# Sequence variants of a minibinder against the thioesterase YigI

The target is the medium/long-chain acyl-CoA thioesterase YigI from Burkholderiales: MANTPVSHAEPLDDAVAAKIRASFDKQGVMMHWDAQISHLADGHCEISLPFSDKVNQQHGYFHGGVIGAIADSAGGYAGYTRISPDQELVTAEYKLNILAPGKGDTLVGRGQVVKAGRTLIVATAELFVIDGGKWTLCAMMQQTLFVLAANPSASASPTSR

The starting design is an 82-residue minibinder: MHLKLIYVGVYIGDDEAMDRLVKAIKEDLKPASEEELEDLKEEIEEFISLLDKDDPEFDAHTIRFLSKLLAAVEELIEEIRS

Predicted complex (target, then binder):
């Protein structure tokens, strides 16, 4: 699992991928952290985050809140590949388990859709830290997302709003 | 270090927190039509059925949330039909 390729190679429409990347680029916190979407496919999103003092906690590990934010975004954008361009997603709830210390040079979040319905999407995210080339699963999230009908409001971000 | 605090925090996020969340969602669902609510009910039932897996901590949490949401959707359907 840990060293498996990041996701299945089901191609994603270029327009959908561009919309998701544009949405991600509007997240100021992700840009501040130098986070990047490293892979997109149908039902999958991978986000890579380099370690720095912007994302650390007092013992030199990735901050648990940062781990949670990457997990939520990776699962949320995986879900975003399964909705129409005029729809929005919001996170209703999730459970996050920290499984190991977040020590490493890179944090990688692998989001995957478990099931996508008309109104609900359940997604998971696996969080890995890479230390000296070794991948360790450090957290897991399962989340429930609501699909919202098109909203003409001034909302600038179509992410799990 | 954070592992113990996070696990305690997730555990403390109990049925009362879920009830508050489900109540908020129920309010958001009130404008939905009976057809939309019936579709959502069926969808929730399918998701509960899917999540019977060997990861009981995650599946149990999500199933508990979905079961409470299902009950709220059923109440809304009944309110329309009354």
């Amino acid at each position: 699992m840990a060293n498996t390729p990041v996701s299945h190679a089901e191609p994603l429409d270029d327009a959908v991928a561009a919309k998701i990347r544009a949405s991600f680029d509007k997240q100021g916190v992700m840009m501040h952290w130098d986070a990047q979407i490293s892979h997109l496919a149908d039902g999958h999103c991978e986000i890579s985050l380099p370690f720095s003092d912007k994302v650390n906690q007092q013992h030199g590990y990735f901050h648990g809140g940062v781990i949670g934010a990457i997990a939520d975004s990776a699962g949320g954008y995986a879900g975003y590949t399964r909705i129409s361009p005029d729809q929005e997603l919001v996170t209703a709830e999730y459970k996050l388990n920290i499984l190991a210390p977040g020590k490493g040079d890179t944090l990688v979040g692998r989001g995957q859709v478990v099931k996508a319905g008309r109104t609900l999407i359940v997604a998971t995210a696996e969080l890995f830290v890479i230390d000296g080339g070794k991948w360790t699963l450090c957290a897991m999230m399962q989340q429930t997302l609501f699909v919202l009908a098109a909203n003409p409001s001034a909302s600038a971000s179509p992410t799990s709003r | 270090m954070h592992l113990k605090l996070i696990y305690v925090g997730v555990y403390i996020g109990d049925d009362e927190a879920m009830d508050r969340l489900v109540k908020a969602i129920k309010e958001d669902l009130k404008p939905a039509s009976e057809e939309e609510l019936e579709d959502l009910k069926e969808e929730i039932e399918e998701f509960i059925s899917l999540l019977d897996k060997d990861d009981p901590e995650f599946d149990a949490h999500t199933i508990r949330f979905l079961s409470k949401l299902l009950a709220a959707v059923e109440e809304l359907i009944e309110e329309i039909r009354s």

The site spans several target strands and the loop formed by G117, R118 and T119. It mixes nonpolar side chains, such as L120, V122 and F146, with polar ones, such as E93, K95 and Q142. All structures and mutational effects described here come from computational prediction, not measurement. Each trial is compared with the baseline, the best design up to that point.

## Helix 3 and the strand surface

Trial 1 makes F58K in binder helix 3, where the phenylalanine lies against target K95, N97, M140, M141 and Q142. Swapped into the baseline, the mutation does not appreciably alter predicted binding, and it is not kept. In a shifted pose, the lysine touches target T124 and Q142 and forms a backbone hydrogen bond with Q142, which may offset the loss of the ring.

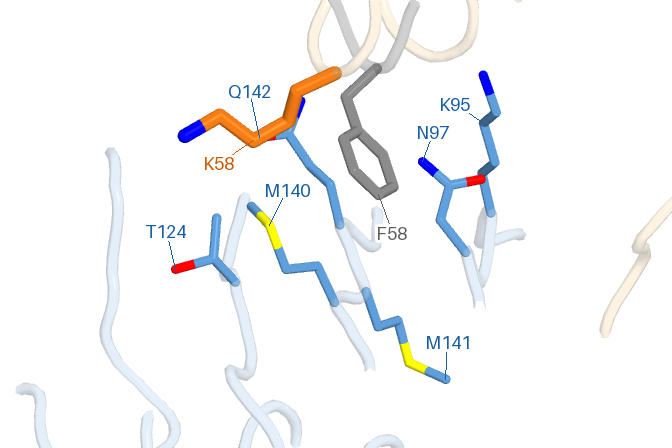
F58K is shown with target K95, N97, T124, M140, M141 and Q142, with the old side chain gray, the new one orange and target residues blue. Here and below, any dashes link polar atoms that lie close in one sampled model; only those that persist from model to model count as bonds in the text.

Trial 2 tests L69Y, at a helix 3 leucine that grazes target F146. The predicted effect is unfavorable, and leucine stays. The variant cannot be placed reliably on the target, so a poor fit for the larger, more polar ring is only a conjecture.

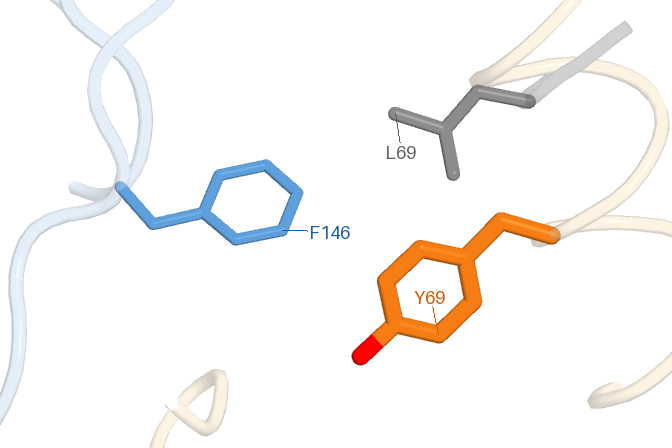
L69Y is shown with target F146.

## Helix 2 and the neighboring binder surface

Trial 3 combines L3Y/E43Q. Binder L3 contacts target L99 and A100, while E43, in helix 2, rests against the target loop and hydrogen-bonds to the backbone of R118, T119 and L120. With this pair, predicted affinity falls, and both mutations are dropped. The binding mode becomes uncertain. Neutral glutamine may hold the backbone less well than a carboxylate does, but neither mutation is tested alone.

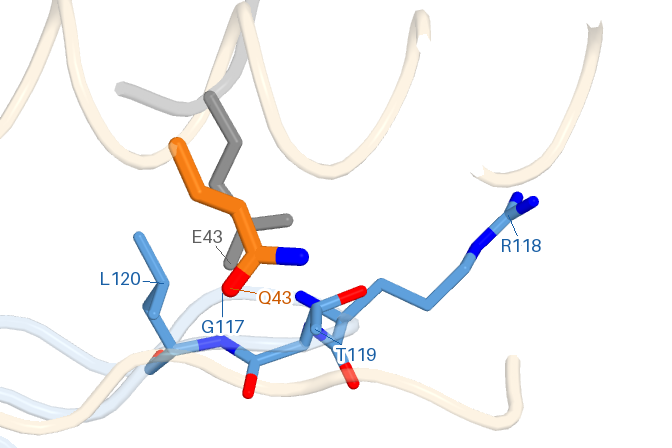
E43Q is overlaid on the earlier design's pose, with target G117, R118, T119 and L120.

Trial 4 introduces D54I at a helix 2 position with no consistent target contact. If the binder takes on this mutation, its engagement is expected to be greatly enhanced, and D54I enters the baseline. The isoleucine lightly touches target V114, the pose shifts, and binder F58 leaves target N97 and M141. So small a contact hardly explains the gain; removing a charge near a nonpolar patch may allow better seating.

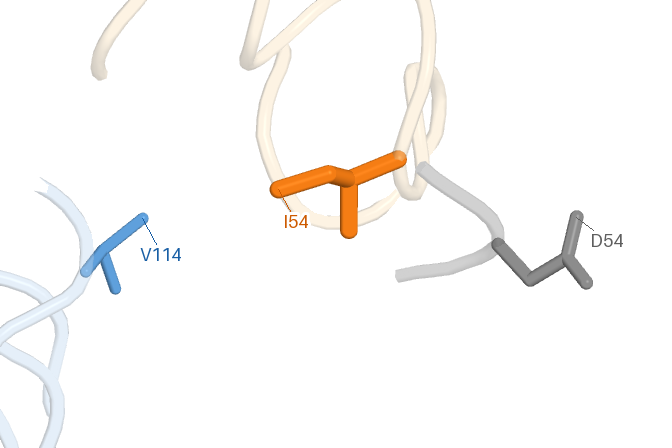
D54I is shown with target V114, with the old binder overlaid on the new pose.

Trial 5 makes F58L. In this baseline, binder F58 contacts target M140 and Q142 and forms a backbone hydrogen bond with K95. The mutation impairs modelled binding and is discarded. Leucine still meets M140 and Q142, but the pose moves, losing the K95 bond and the salt bridge from binder D39 to target R118. Since lysine is tolerated in the starting design, leucine's branched shape may matter more than the missing ring.

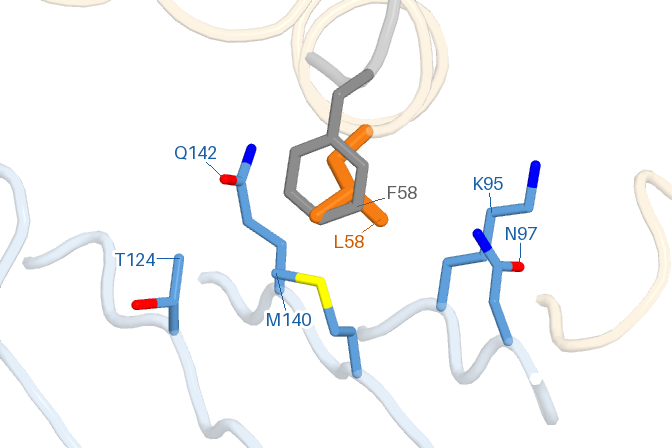
F58L is shown with target K95, N97, T124, M140 and Q142.

Trial 6 tests F47E in helix 2, where the ring lies across target K115, A116, G117, L120, I121 and V122. The computed effect is strongly unfavorable, so F47 remains. No dependable arrangement emerges for the variant. Glutamate probably cannot replace the broad nonpolar contact, and burying its charge would be costly.

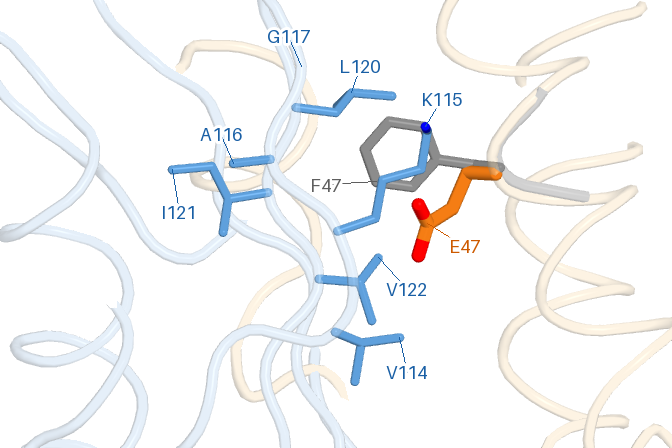
F47E is overlaid on the earlier design's pose, with target V114 to G117 and L120 to V122.

## The binder's N-terminal region and strand-facing helices

Trial 7 pairs M1F/D59N. Binder M1 has no stable target contact, and D59, in helix 3, hydrogen-bonds to target Q142. With both mutations, predicted affinity falls, and neither is kept. F1 reaches target G76, Y77 and Y80 and N59 retains the hydrogen bond, but the pose shifts and binder L40 leaves target L120. The new contacts may come at the expense of the main site, though the mutations' effects cannot be separated.

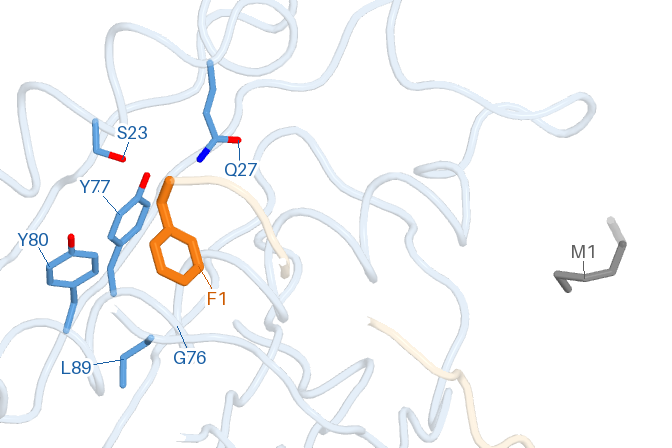
M1F is shown near target residues including G76, Y77 and Y80, with the old binder overlaid on the new pose.

Trial 8 makes L21Y in helix 1, where leucine rests against target E93. Engagement is predicted to be impaired, and the baseline stands. Tyrosine instead contacts target A92 and hydrogen-bonds to its backbone, while binder L40 loses target L120. The accompanying shift in pose may cost more than the new bond returns.

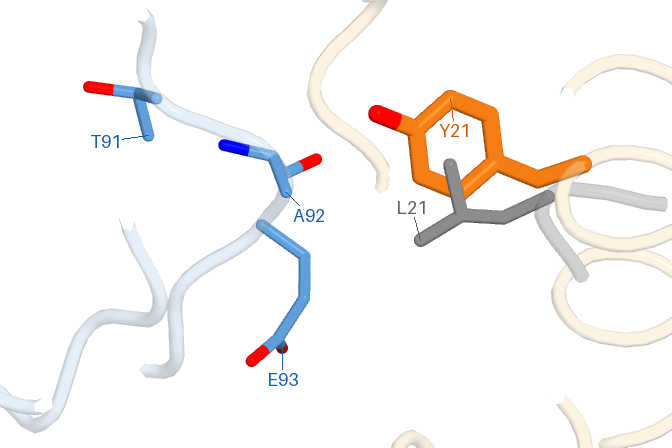
L21Y is shown with target T91, A92 and E93.

Trial 9 tests T62K, at a helix 3 threonine that touches target V122 and hydrogen-bonds to Q142. Placed in the baseline, the mutation severely impairs predicted binding and is rejected. The variant has no well-defined placement. A long, charged side chain probably does not fit where compact threonine serves both a nonpolar and a polar neighbor.

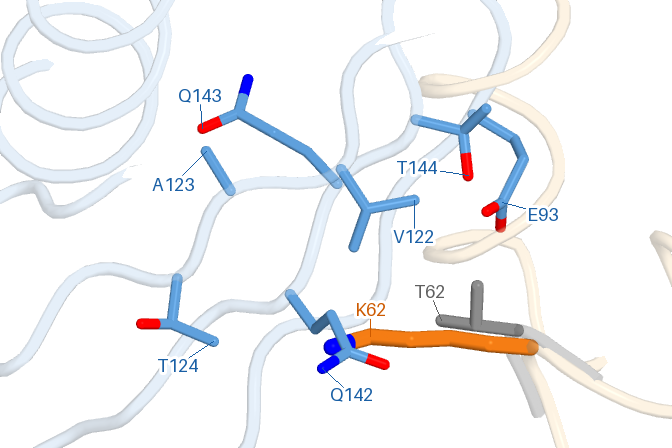
T62K is overlaid on the earlier design's pose, with target residues including E93, V122, T124 and Q142.

Trial 10 combines I6G/I12G in the binder's N-terminal loop. I6 has no persistent target contact, and I12 only brushes target Y94. The predicted effect is favorable, and both mutations are carried forward. The pose shifts, but contacts at these positions are unchanged and do not explain the result. Added flexibility from either glycine may help the loop settle.

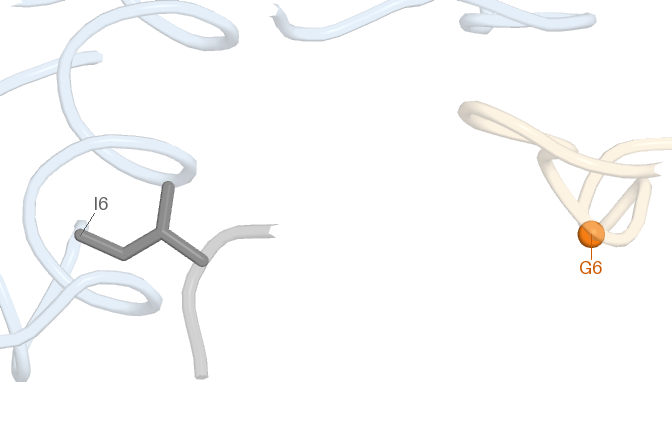
I6G is shown with the old binder overlaid on the new pose and no target residue near enough to draw.

Trial 11 pairs K4T/D59T. Binder K4 lacks a regular target partner, while D59 hydrogen-bonds to target Q142. With these mutations, computed affinity falls sharply, and both are dropped. T4 also lacks a partner, T59 only grazes Q142, and in the shifted pose binder F58 loses its contact and backbone hydrogen bond with target K95. Weaker interactions along helix 3 may contribute, but K4T cannot be excluded.

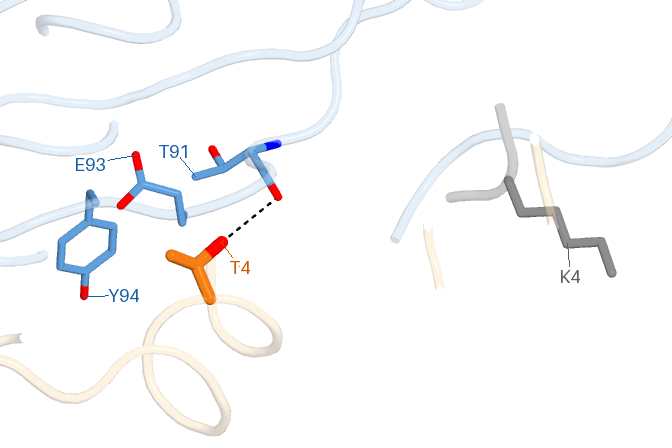
K4T is shown with target T91, E93 and Y94, with the old binder overlaid on the new pose.

## The target loop around R118

Trial 12 makes D39E at the helix 2 aspartate that forms a salt bridge with target R118. Engagement is expected to be roughly preserved, and the baseline keeps D39. Glutamate maintains the bridge, although binder L69 loses target F146. The flexible arginine can apparently accommodate either acid.

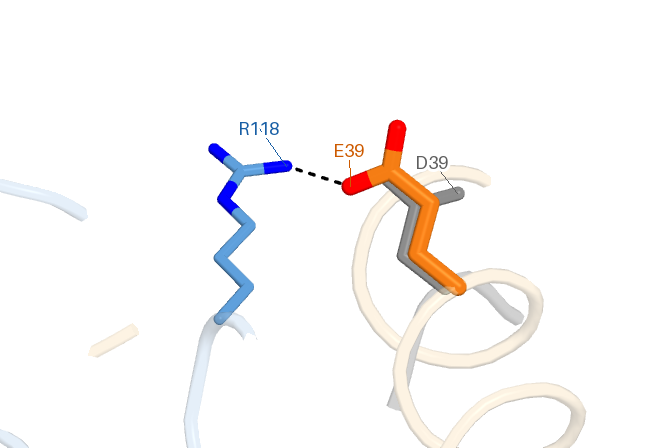
D39E is shown with target R118.

Trial 13 tests E43G. Binder E43 lies against target G117 through L120 and hydrogen-bonds to the backbone of R118, T119 and L120. The mutation greatly impairs modelled binding and is not adopted. As with L3Y/E43Q, the binder cannot be positioned with confidence. Here the mutation stands alone, supporting the inference that the glutamate anchors the loop through its backbone NH groups, though glycine may also weaken the helix.

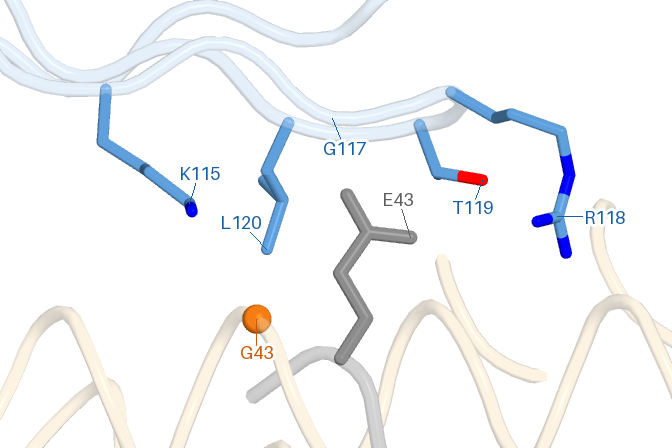
E43G is shown with target K115, G117, R118, T119 and L120.

## The target strands around Q142 and A92

Trial 14 introduces D59F, replacing the helix 3 aspartate that hydrogen-bonds to target Q142. The predicted effect is favorable, and D59F joins the baseline. The ring lies against target V114, T124 and Q142. As the pose shifts, binder F58 and T62 gain backbone hydrogen bonds with Q142, and binder V10 meets target E93. A broad nonpolar surface plausibly repays the lost hydrogen bond in a way that the smaller threonine cannot. Binder F58 also loses its interactions with target K95, so that loss alone is unlikely to explain trial 11.

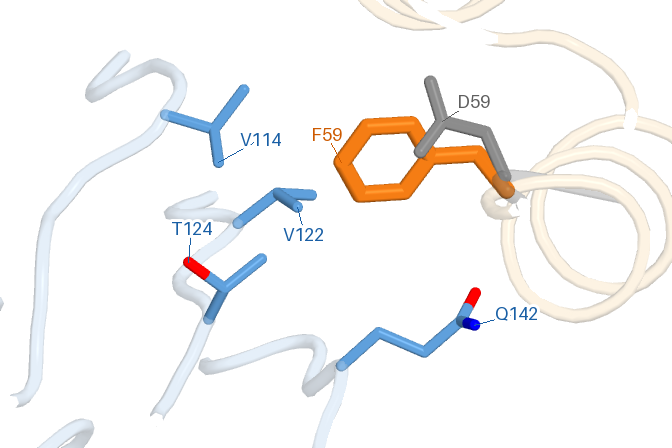
D59F is shown with target V114, V122, T124 and Q142.

Trial 15 makes G9F at a binder loop glycine in marginal contact with target A92. Predicted affinity stays about where it was, and G9 is retained. The pose shifts, binder V10 leaves target E93, and the ring finds no lasting contact, which may be why it adds nothing.

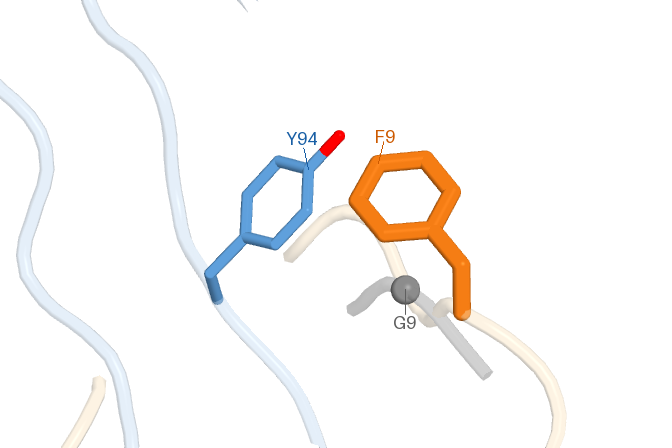
G9F is shown with target Y94.

## The whole interface

The best design carries I6G/I12G/D54I/D59F and ranks far above the start, with a confidently predicted interface: MHLKLGYVGVYGGDDEAMDRLVKAIKEDLKPASEEELEDLKEEIEEFISLLDKIDPEFFAHTIRFLSKLLAAVEELIEEIRS

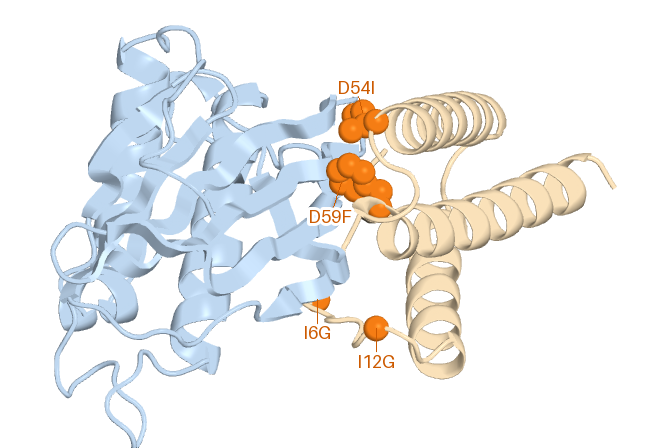
The final complex is shown with the target pale blue, the binder pale orange and side chains that differ from the start as orange spheres.

The predictions favor a binder that holds both the target loop and the adjoining strands. On binder helix 2, they favor glutamate at 43 for the backbone of target R118 to L120, a large nonpolar ring at 47 for the patch around L120 and V122, and isoleucine over aspartate at 54. On helix 3, they favor phenylalanine at 59 beside target V114 and T124, and compact threonine at 62 between V122 and Q142. Binder H61 and F65 also contact the strands, but are untested.

The predictions tolerate either acid at binder position 39 and favor the glycine pair at 6 and 12. They disfavor glutamate at 47, lysine at 62, removal of the side chain at 43, leucine in place of F58, and tyrosine in place of L21 or L69.